Side-chain swaps in a minibinder against a Herbaspirillum Fis family regulator

The target is a Fis family transcriptional regulator from Herbaspirillum.

Target sequence: MGKRKRKKAYRPRAENANAFQWAISGAYTLPLEKQRELVGYVDSSLARFYAGTATRDDWNVVANGMNISVALAYFKIGASVVDEINAGLDVLHAVARRMLSGQGPILTGGEVDAIRLGRDIYESQLAICSQAEAHRAVARVRDMHRSGGMTDMAKLYADMAAAPVLEAA

Starting sequence of the 71-residue minibinder: QLSNDEYLAMAKKSARRYLEAFEALRDEKNARNRAAGLPVDETVEDYDEILAPYDQGEAKDSDDLKVLLLR

Folding the sequences together gives this model.
């Protein structure tokens, strides 16, 4: 057969993501490319945790992803599994305390399991949510960081943060 | 320092939580698809069959569990 015509539709409707489609595309699911990008940031940093070489920047990338996951659950995407997401966040908070005390970023086997479950829930939520829901979840996390400052938890995040790595979403 | 039996029991419990979480997320996706008139995935998984290898020290990692749930 000659050239692959329309059957080469690896990105069949990407050309419709112009400025006018942006306003109405908020009801559609996230494009697969965007899903992979968001998960990819988390996976790159998790690989460094598994290797024992994670930095504070890596911690912030993973924590940002898991906080977006909690926000999606707040908007009823994965609400039934919010306890599992929070267990992963609790592990991340314990890891932050160890890192701030001068310990390496080493995870126990149980900590790895909780973080992997949270990461996999996040991936599944992104496959379910609309673009508008993803945008709201990111905005909620951004607002949460701006309104912190007086709790022990807000102080923990401030001590770990130079700047949020995943702010561009 | 977990014993081998404690490690296997924890791994099995974690795998069950994983299966339950993904089933809940599939049910949410099905609800959205049903409301939109799109196909749904009503595959029924036998958790006891999936988890039985854990009693024999053959724990599955999360990637293996995802393959089972996404087929």
């Amino acid at each position: 057969m000659g050239k692959r015509k329309r059957k080469k539709a690896y990105r069949p409707r990407a050309e419709n993501a112009n400025a006018f489609q942006w306003a109405i595309s908020g009801a559609y699911t996230l494009p697969l490319e965007k899903q992979r990008e968001l998960v990819g940031y988390v996976d790159s940093s998790l690989a460094r945790f598994y290797a024992g070489t994670a930095t504070r920047d890596d911690w912030n990338v993973v924590a940002n992803g898991m906080n977006i996951s909690v926000a999606l659950a707040y908007f009823k995407i994965g609400a039934s599994v919010v306890d599992e997401i929070n267990a992963g966040l609790d592990v991340l908070h314990a890891v932050a305390r160890r890192m701030l005390s001068g310990q390496g970023p080493i995870l126990t086997g149980g900590e790895v399991d909780a973080i992997r479950l949270g990461r996999d829930i996040y991936e599944s939520q992104l496959a379910i949510c609309s673009q508008a829901e993803a945008h709201r979840a990111v905005a909620r996390v951004r607002d949460m960081h701006r309104s912190g400052g007086m709790t022990d938890m807000a102080k923990l995040y401030a001590d770990m943060a130079a700047a949020p790595v995943l702010e561009a979403a | 320092q977990l014993s081998n039996d404690e490690y296997l029991a924890m791994a099995k419990k974690s795998a069950r939580r994983y299966l339950e979480a993904f089933e809940a997320l599939r049910d949410e996706k099905n609800a959205r698809n049903r409301a939109a008139g799109l196909p749904v995935d009503e595959t029924v998984e036998d958790y006891d069959e999936i988890l039985a290898p854990y009693d024999q020290g053959e724990a599955k990692d999360s990637d293996d569990l995802k393959v089972l749930l996404l087929r």

All structures here are predicted, and every outcome is computed from their interfaces rather than measured.

The first variant makes the swap D27R in helix 1 of the binder, where Asp27 has no lasting contact with the target. It ranks about level with the starting design, which remains the incumbent, the best design so far. Arg27 finds no steady partner either, which probably explains why reversing the charge matters so little.

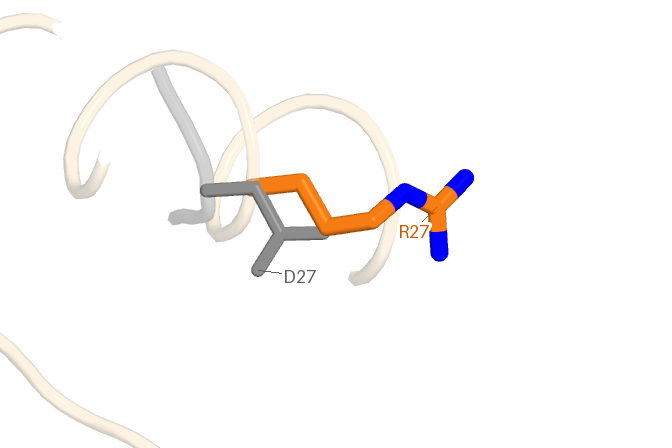
The D27R site, with the old side chain in gray and the new one in orange; target residues, blue in close-ups, are too distant to be drawn here. Each close-up shows one of several predicted models, with close polar atoms joined by dashes; the text counts only contacts that most of the models share.

Tyr18, also in helix 1, lies against the target's Leu117 and Asp120 and forms a hydrogen bond with the latter. Y18F removes only its hydroxyl group. The variant ranks far lower and is set aside. The binder can no longer be placed reliably on the target, and since the ring is preserved, the missing hydrogen bond is the likely cause.

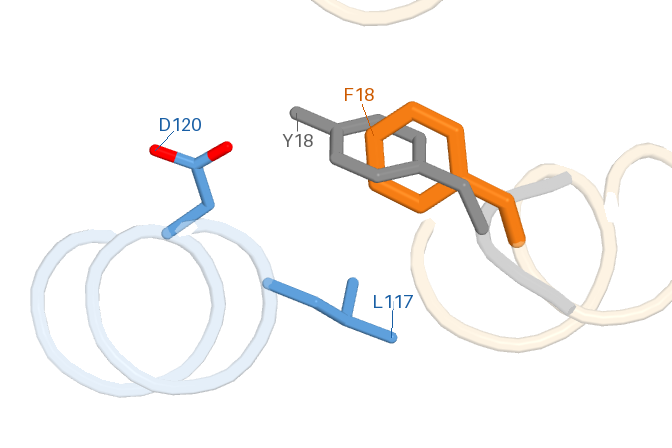
Y18F beside target residues Leu117 and Asp120.

E28R reverses the charge of the binder's Glu28, a helix 1 residue hydrogen-bonded to the backbone of Gly78 in a target loop. This swap is computed to be strongly unfavorable, and no dependable binding arrangement emerges. A carboxylate can accept a hydrogen bond from a backbone amide, whereas the arginine side chain is a donor, so the link to the loop is presumably lost.

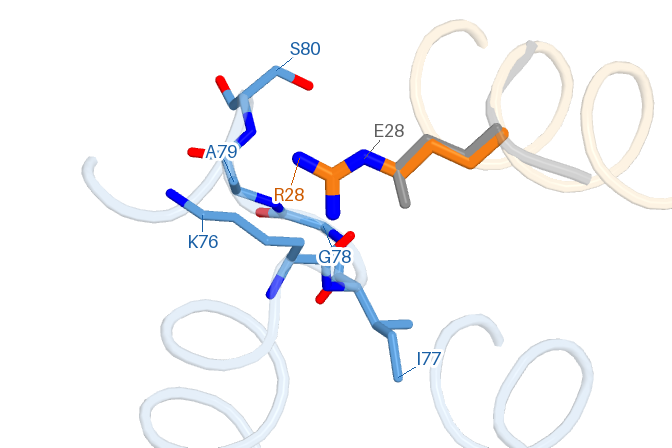
E28R superimposed on the earlier pose, with target residues Lys76, Ile77, Gly78, Ala79 and Ser80.

One helical turn along, the binder's Arg32 rests against the target's Ile128, hydrogen-bonds to its backbone and forms a salt bridge with the target's Glu133. With R32F, the design ranks far lower than the incumbent. Its position on the target is uncertain, but a phenyl ring can supply neither polar interaction, which plausibly accounts for the drop.

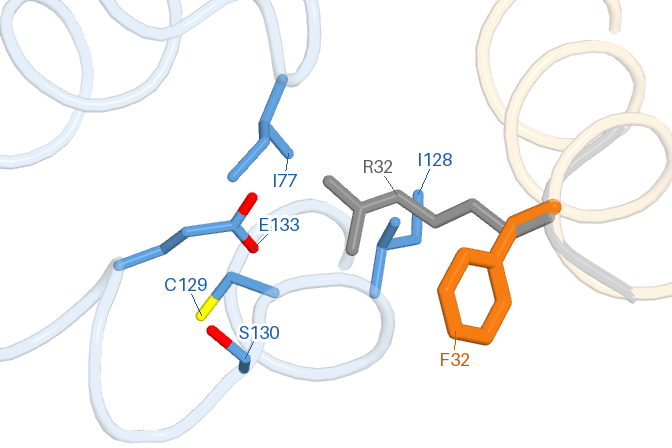
R32F overlaid on the earlier pose, near target residues Ile77, Ile128, Cys129, Ser130 and Glu133.

S14H places an imidazole ring at Ser14, a helix 1 position with no persistent target contact. The computed effect is highly unfavorable, and the complex is not predicted with confidence. No lost contact explains this. One possibility is that the larger side chain crowds the neighboring target helix.

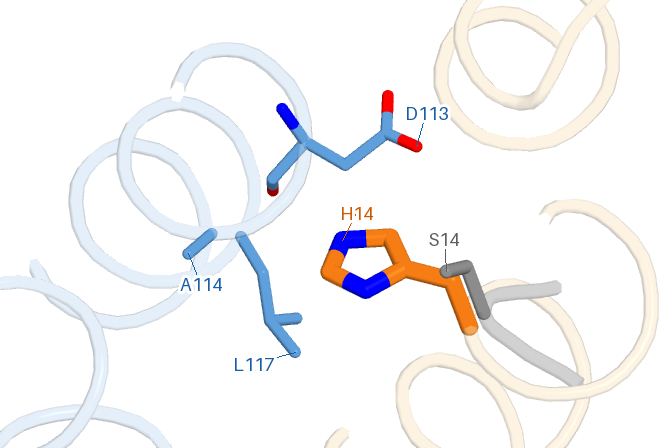
S14H laid onto the earlier pose, with target residues Asp113, Ala114 and Leu117.

Phe22 in helix 1 leans on the target's Asp120, and F22W enlarges its aromatic side chain. The variant ranks much lower and is discarded. With no trustworthy model of the complex, the reason can only be inferred: the rigid indole may be too bulky for the space between the binder and target helices.

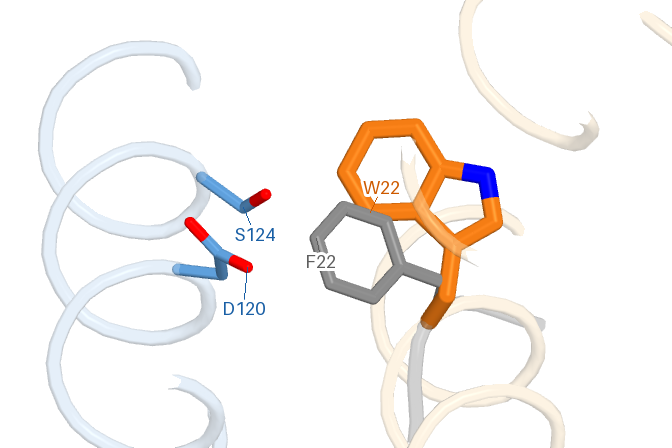
F22W superimposed on the earlier pose, beside target residues Asp120 and Ser124.

R32L puts a branched aliphatic side chain in place of the binder arginine that engages the target's Ile128 and Glu133. It ranks lower, although the fall is smaller than with phenylalanine. The binding geometry is again unresolved. Leucine might retain some nonpolar contact with Ile128, but its side chain cannot replace the hydrogen bond or the salt bridge.

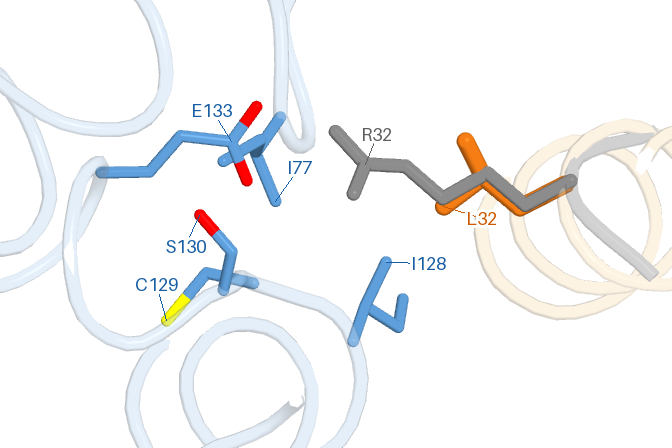
R32L overlaid on the earlier pose, with target residues Ile77, Ile128, Cys129, Ser130 and Glu133.

F22S exchanges the binder ring that touches the target's Asp120 for a small polar group. The ranking is essentially unchanged, and the starting design stays the incumbent. The binder shifts, and Ser22 makes no consistent target contact. This suggests that the phenyl ring contributes little on balance, and that excess bulk here is more costly than a gap.

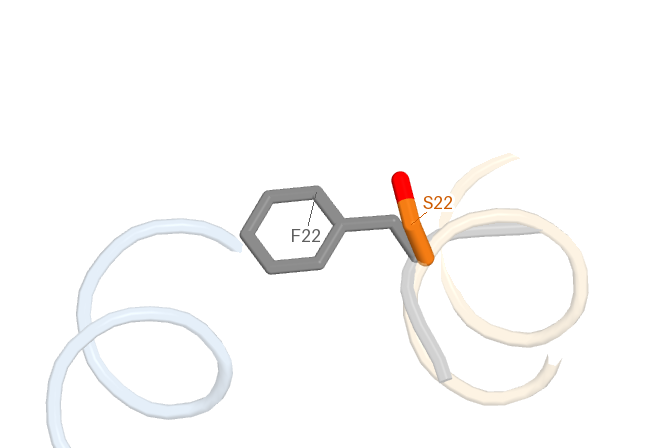
F22S, with the old binder laid onto the new pose and no target residue near enough to be drawn.

F22M replaces the same ring, next to the target's Asp120, with a flexible thioether chain. This variant ranks far higher and becomes the incumbent, so Met22 is carried forward. The methionine keeps the contact with Asp120 and also reaches the target's Ile121, probably because it can bend toward a nonpolar surface that the ring misses. In helix 3, the binder's Lys66 also ceases to lie near the like-charged target residue Arg119, which may ease some repulsion.

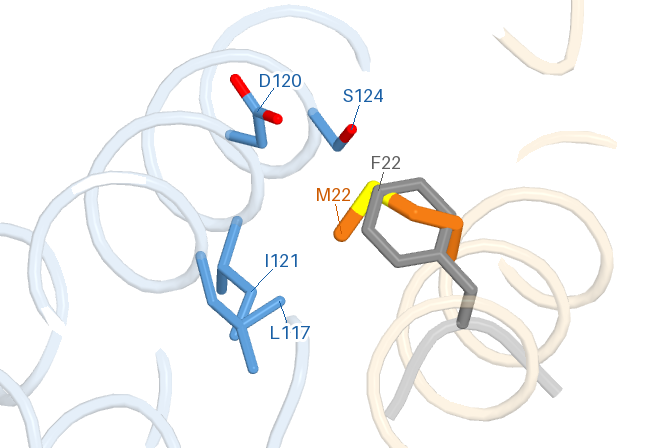
F22M among target residues Leu117, Asp120, Ile121 and Ser124.

On this background, R32H substitutes histidine for the binder arginine that bonds to the target's Ile128 backbone and Glu133. The swap is computed to be very unfavorable, leaving the binder without a well-defined placement. Histidine is shorter and mostly uncharged at neutral pH, so it is unlikely to serve both partners.

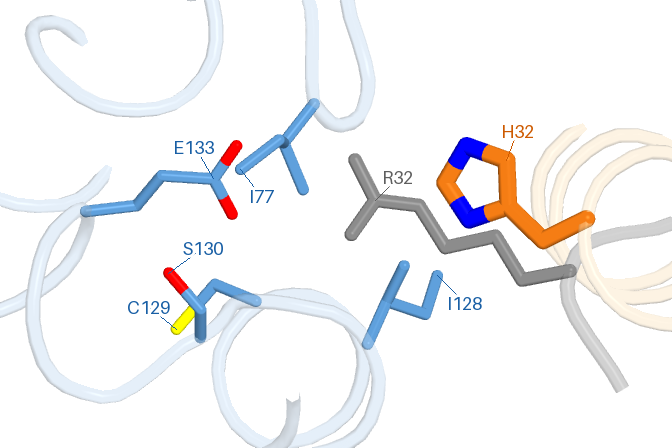
R32H with target residues Ile77, Ile128, Cys129, Ser130 and Glu133.

Asp63 lies in helix 3 and has no stable target contact in the incumbent. D63G removes its side chain. The result is roughly neutral, and the swap is not kept. Gly63 only grazes the target's Arg116, while the binder's Lys66 is once more near the target's Arg119. That this pairing returns without an evident penalty suggests that the gain from Met22 owes more to packing than to relief of repulsion.

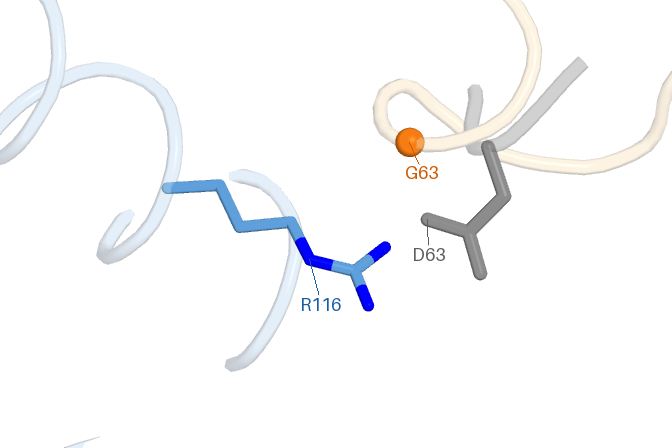
D63G next to target residue Arg116.

R32N offers a short, neutral amide where the binder's Arg32 reaches the target's Ile128 and Glu133. The design ranks far lower, with no reliable bound structure. Asparagine can donate hydrogen bonds, but it probably falls short of the Ile128 backbone, and it has no charge to pair with Glu133.

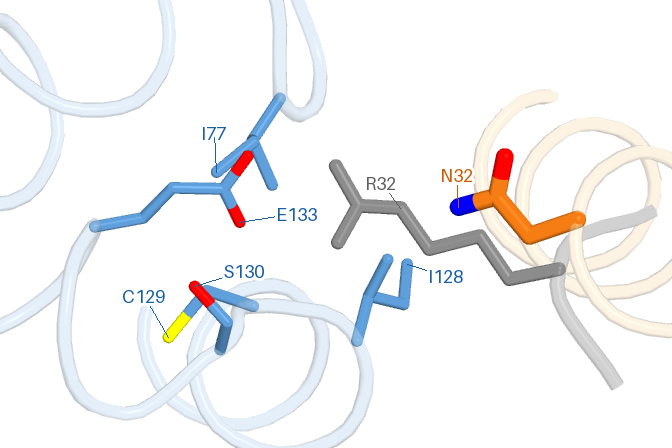
R32N near target residues Ile77, Ile128, Cys129, Ser130 and Glu133.

S62I introduces a branched hydrophobic side chain at Ser62, a helix 3 residue that lacks a regular partner on the target. The swap is computed to be favorable and joins Met22 in a new incumbent. The binder repositions, and Ile62 nestles against the target's Asp113 and Arg116, with a backbone hydrogen bond to Asp113. The binder's Asp63 now also meets Arg116. Isoleucine likely covers the carbon portions of these charged target side chains, giving helix 3 an additional foothold.

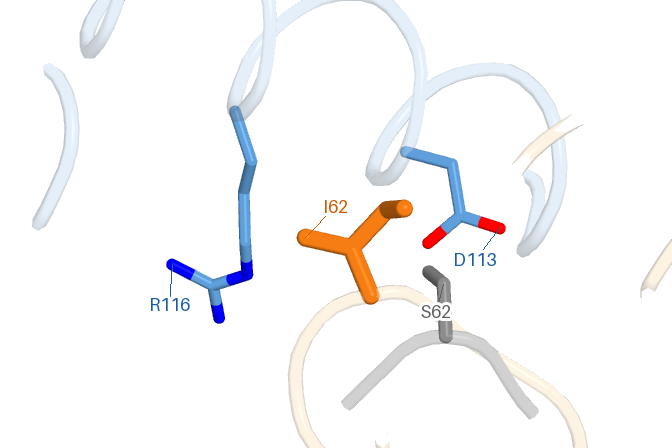
S62I with target residues Asp113 and Arg116.

Back in helix 1, Ala21 touches the target's Val81, and A21V enlarges it. The variant ranks about the same as the incumbent, so alanine stays. In a shifted arrangement, Val21 contacts the target's Val81, Glu84, Leu117 and Ile121, and the binder's Glu28 comes against the target's Ile77. The contacts do not explain why this broader packing brings no predicted gain.

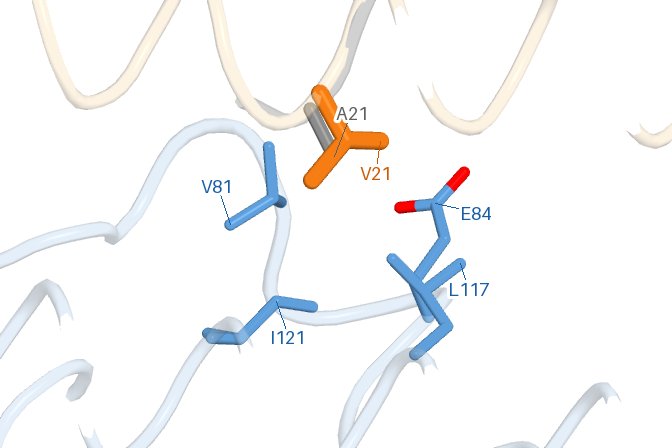
A21V among target residues Val81, Glu84, Leu117 and Ile121.

The binder's Met22 lies across the target's Asp120 and Ile121, and M22E gives it an acidic side chain of similar length. The variant ranks much lower, and its docking is uncertain. A carboxylate here would probably be repelled by Asp120 and poorly solvated beside Ile121.

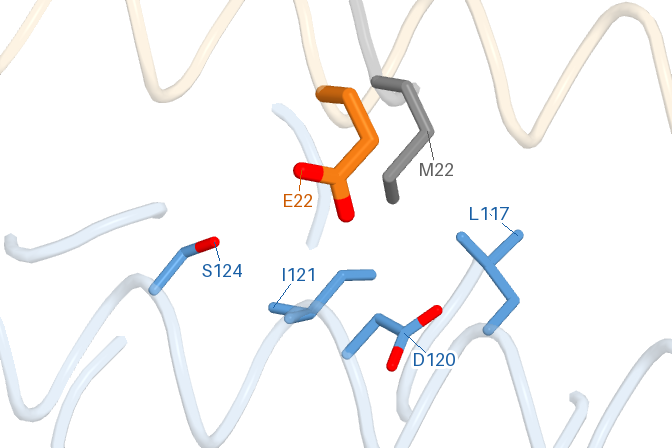
M22E beside target residues Leu117, Asp120, Ile121 and Ser124.

M22H instead puts a polar ring where the binder's methionine meets the target's Asp120 and Ile121. It is computed to be strongly unfavorable, and no convincing complex results. Polarity alone seems an insufficient reason, since serine matches phenylalanine, although that comparison is with an earlier incumbent. Histidine more likely suffers from lacking both the flexibility and the nonpolar reach of methionine.

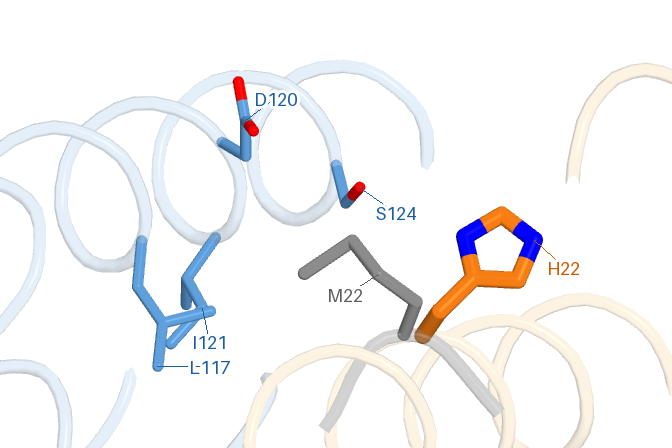
M22H with target residues Leu117, Asp120, Ile121 and Ser124.

In the incumbent, Leu25 of helix 1 sits among the target's Val81, Ile121, Ser124 and Ile128. L25M keeps it hydrophobic but removes the branch. The variant ranks lower and is not adopted. Met25 retains Val81 and Ser124 but trades the isoleucines for the target's Gly78 and Gln125. As the binder moves, its Ala21 gains the target's Leu117 and its Glu28 gains the target's Ile77 and Ile128, while its Ile62 loses the target's Asp113 and its Asp63 stops packing against the target's Arg116. The new contacts apparently fail to compensate for those lost at position 25 and in helix 3.

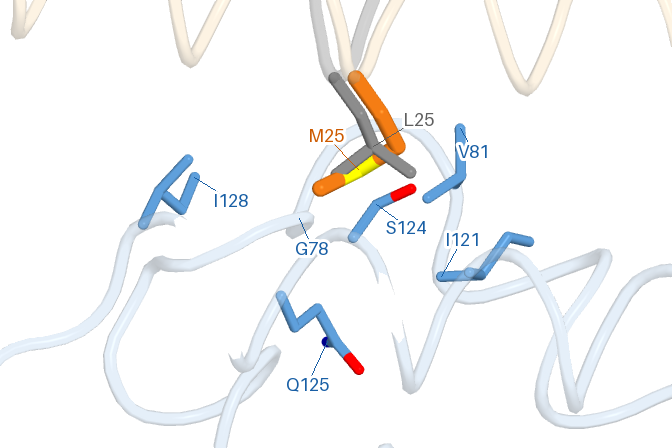
L25M among target residues Gly78, Val81, Ile121, Ser124, Gln125 and Ile128.

R32Q replaces the binder's Arg32, the partner of the target's Ile128 and Glu133, with an amide one carbon longer than asparagine. The design ranks far lower than the incumbent. Gln32 keeps the hydrogen bond to the Ile128 backbone, but the salt bridge is gone, the binder shifts, and neither Gln32 nor the binder's Leu25 is packed against Ile128. The hydrogen bond alone therefore appears insufficient without arginine's charge and length.

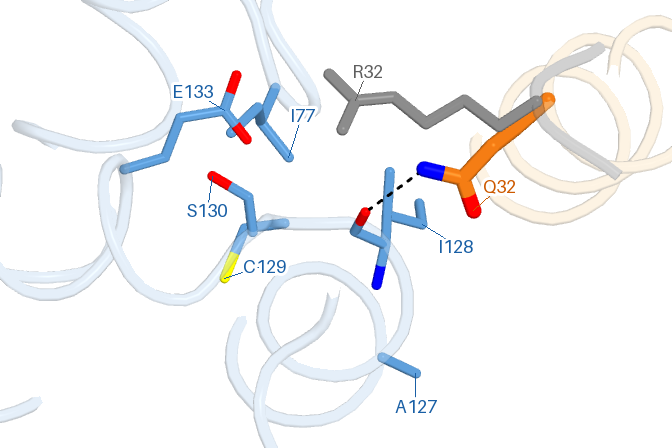
R32Q with target residues Ile77, Ala127, Ile128, Cys129, Ser130 and Glu133.

L25H brings an imidazole to the place where the binder's Leu25 contacts the target's Val81, Ile121, Ser124 and Ile128. The computed outcome is highly unfavorable, and the binder's placement is left in doubt. Burying a polar ring in this largely hydrophobic patch probably costs hydrogen bonds to water that the target cannot replace.

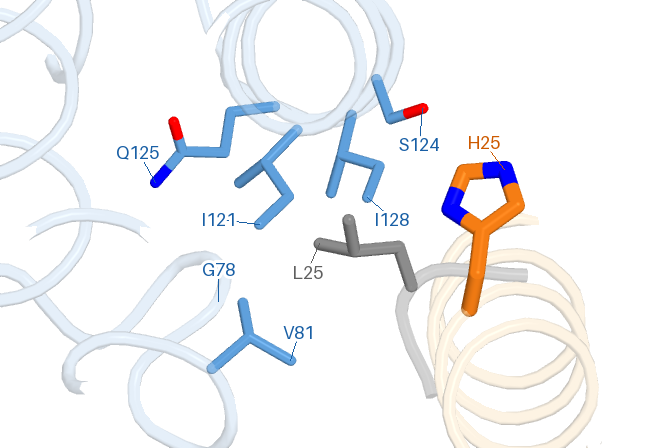
L25H laid onto the earlier pose, with target residues Gly78, Val81, Ile121, Ser124, Gln125 and Ile128.

The best design overall carries F22M and S62I. It ranks far higher than the starting design, and its interface is predicted with confidence.

Final sequence: QLSNDEYLAMAKKSARRYLEAMEALRDEKNARNRAAGLPVDETVEDYDEILAPYDQGEAKDIDDLKVLLLR

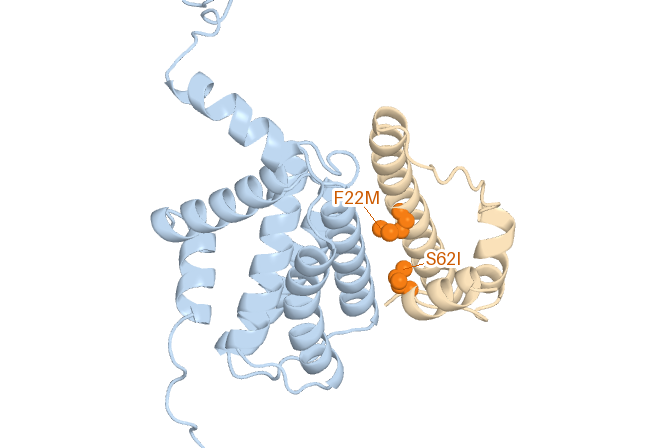
The whole final complex, with the target in pale blue, the binder in pale orange and the side chains changed by F22M and S62I as orange spheres.

The predictions favor a binder whose helix 1 presents a nonpolar center to the target's Val81, Ile121 and Ile128. Of the side chains tried, flexible methionine suits position 22 best and branched leucine suits position 25, while alanine is sufficient at 21. Around this center they favor specific polar groups: a tyrosine hydroxyl at 18 for the target's Asp120, glutamate at 28 for its Gly78 backbone, and arginine at 32 for its Ile128 and Glu133. In helix 3, isoleucine at 62 extends the modelled interface to the target's Asp113 and Arg116, and the binder's Asp63 then forms a salt bridge with Arg116. The binder's Arg17 and Lys66 pair with the target's Glu84 and Asp120, respectively, and its Lys29 touches the target's Ile128, although no swap tests their importance.

The predictions disfavor removing the hydroxyl at binder position 18, reversing the charge at 28, and every replacement tried for Arg32. They also argue against tryptophan, glutamate or histidine at 22, methionine or histidine at 25, and histidine at 14, even though the serine there has no steady contact. Added contacts alone do not ensure better predicted binding; the favored swaps extend the packing while leaving the polar anchors of helix 1 in place.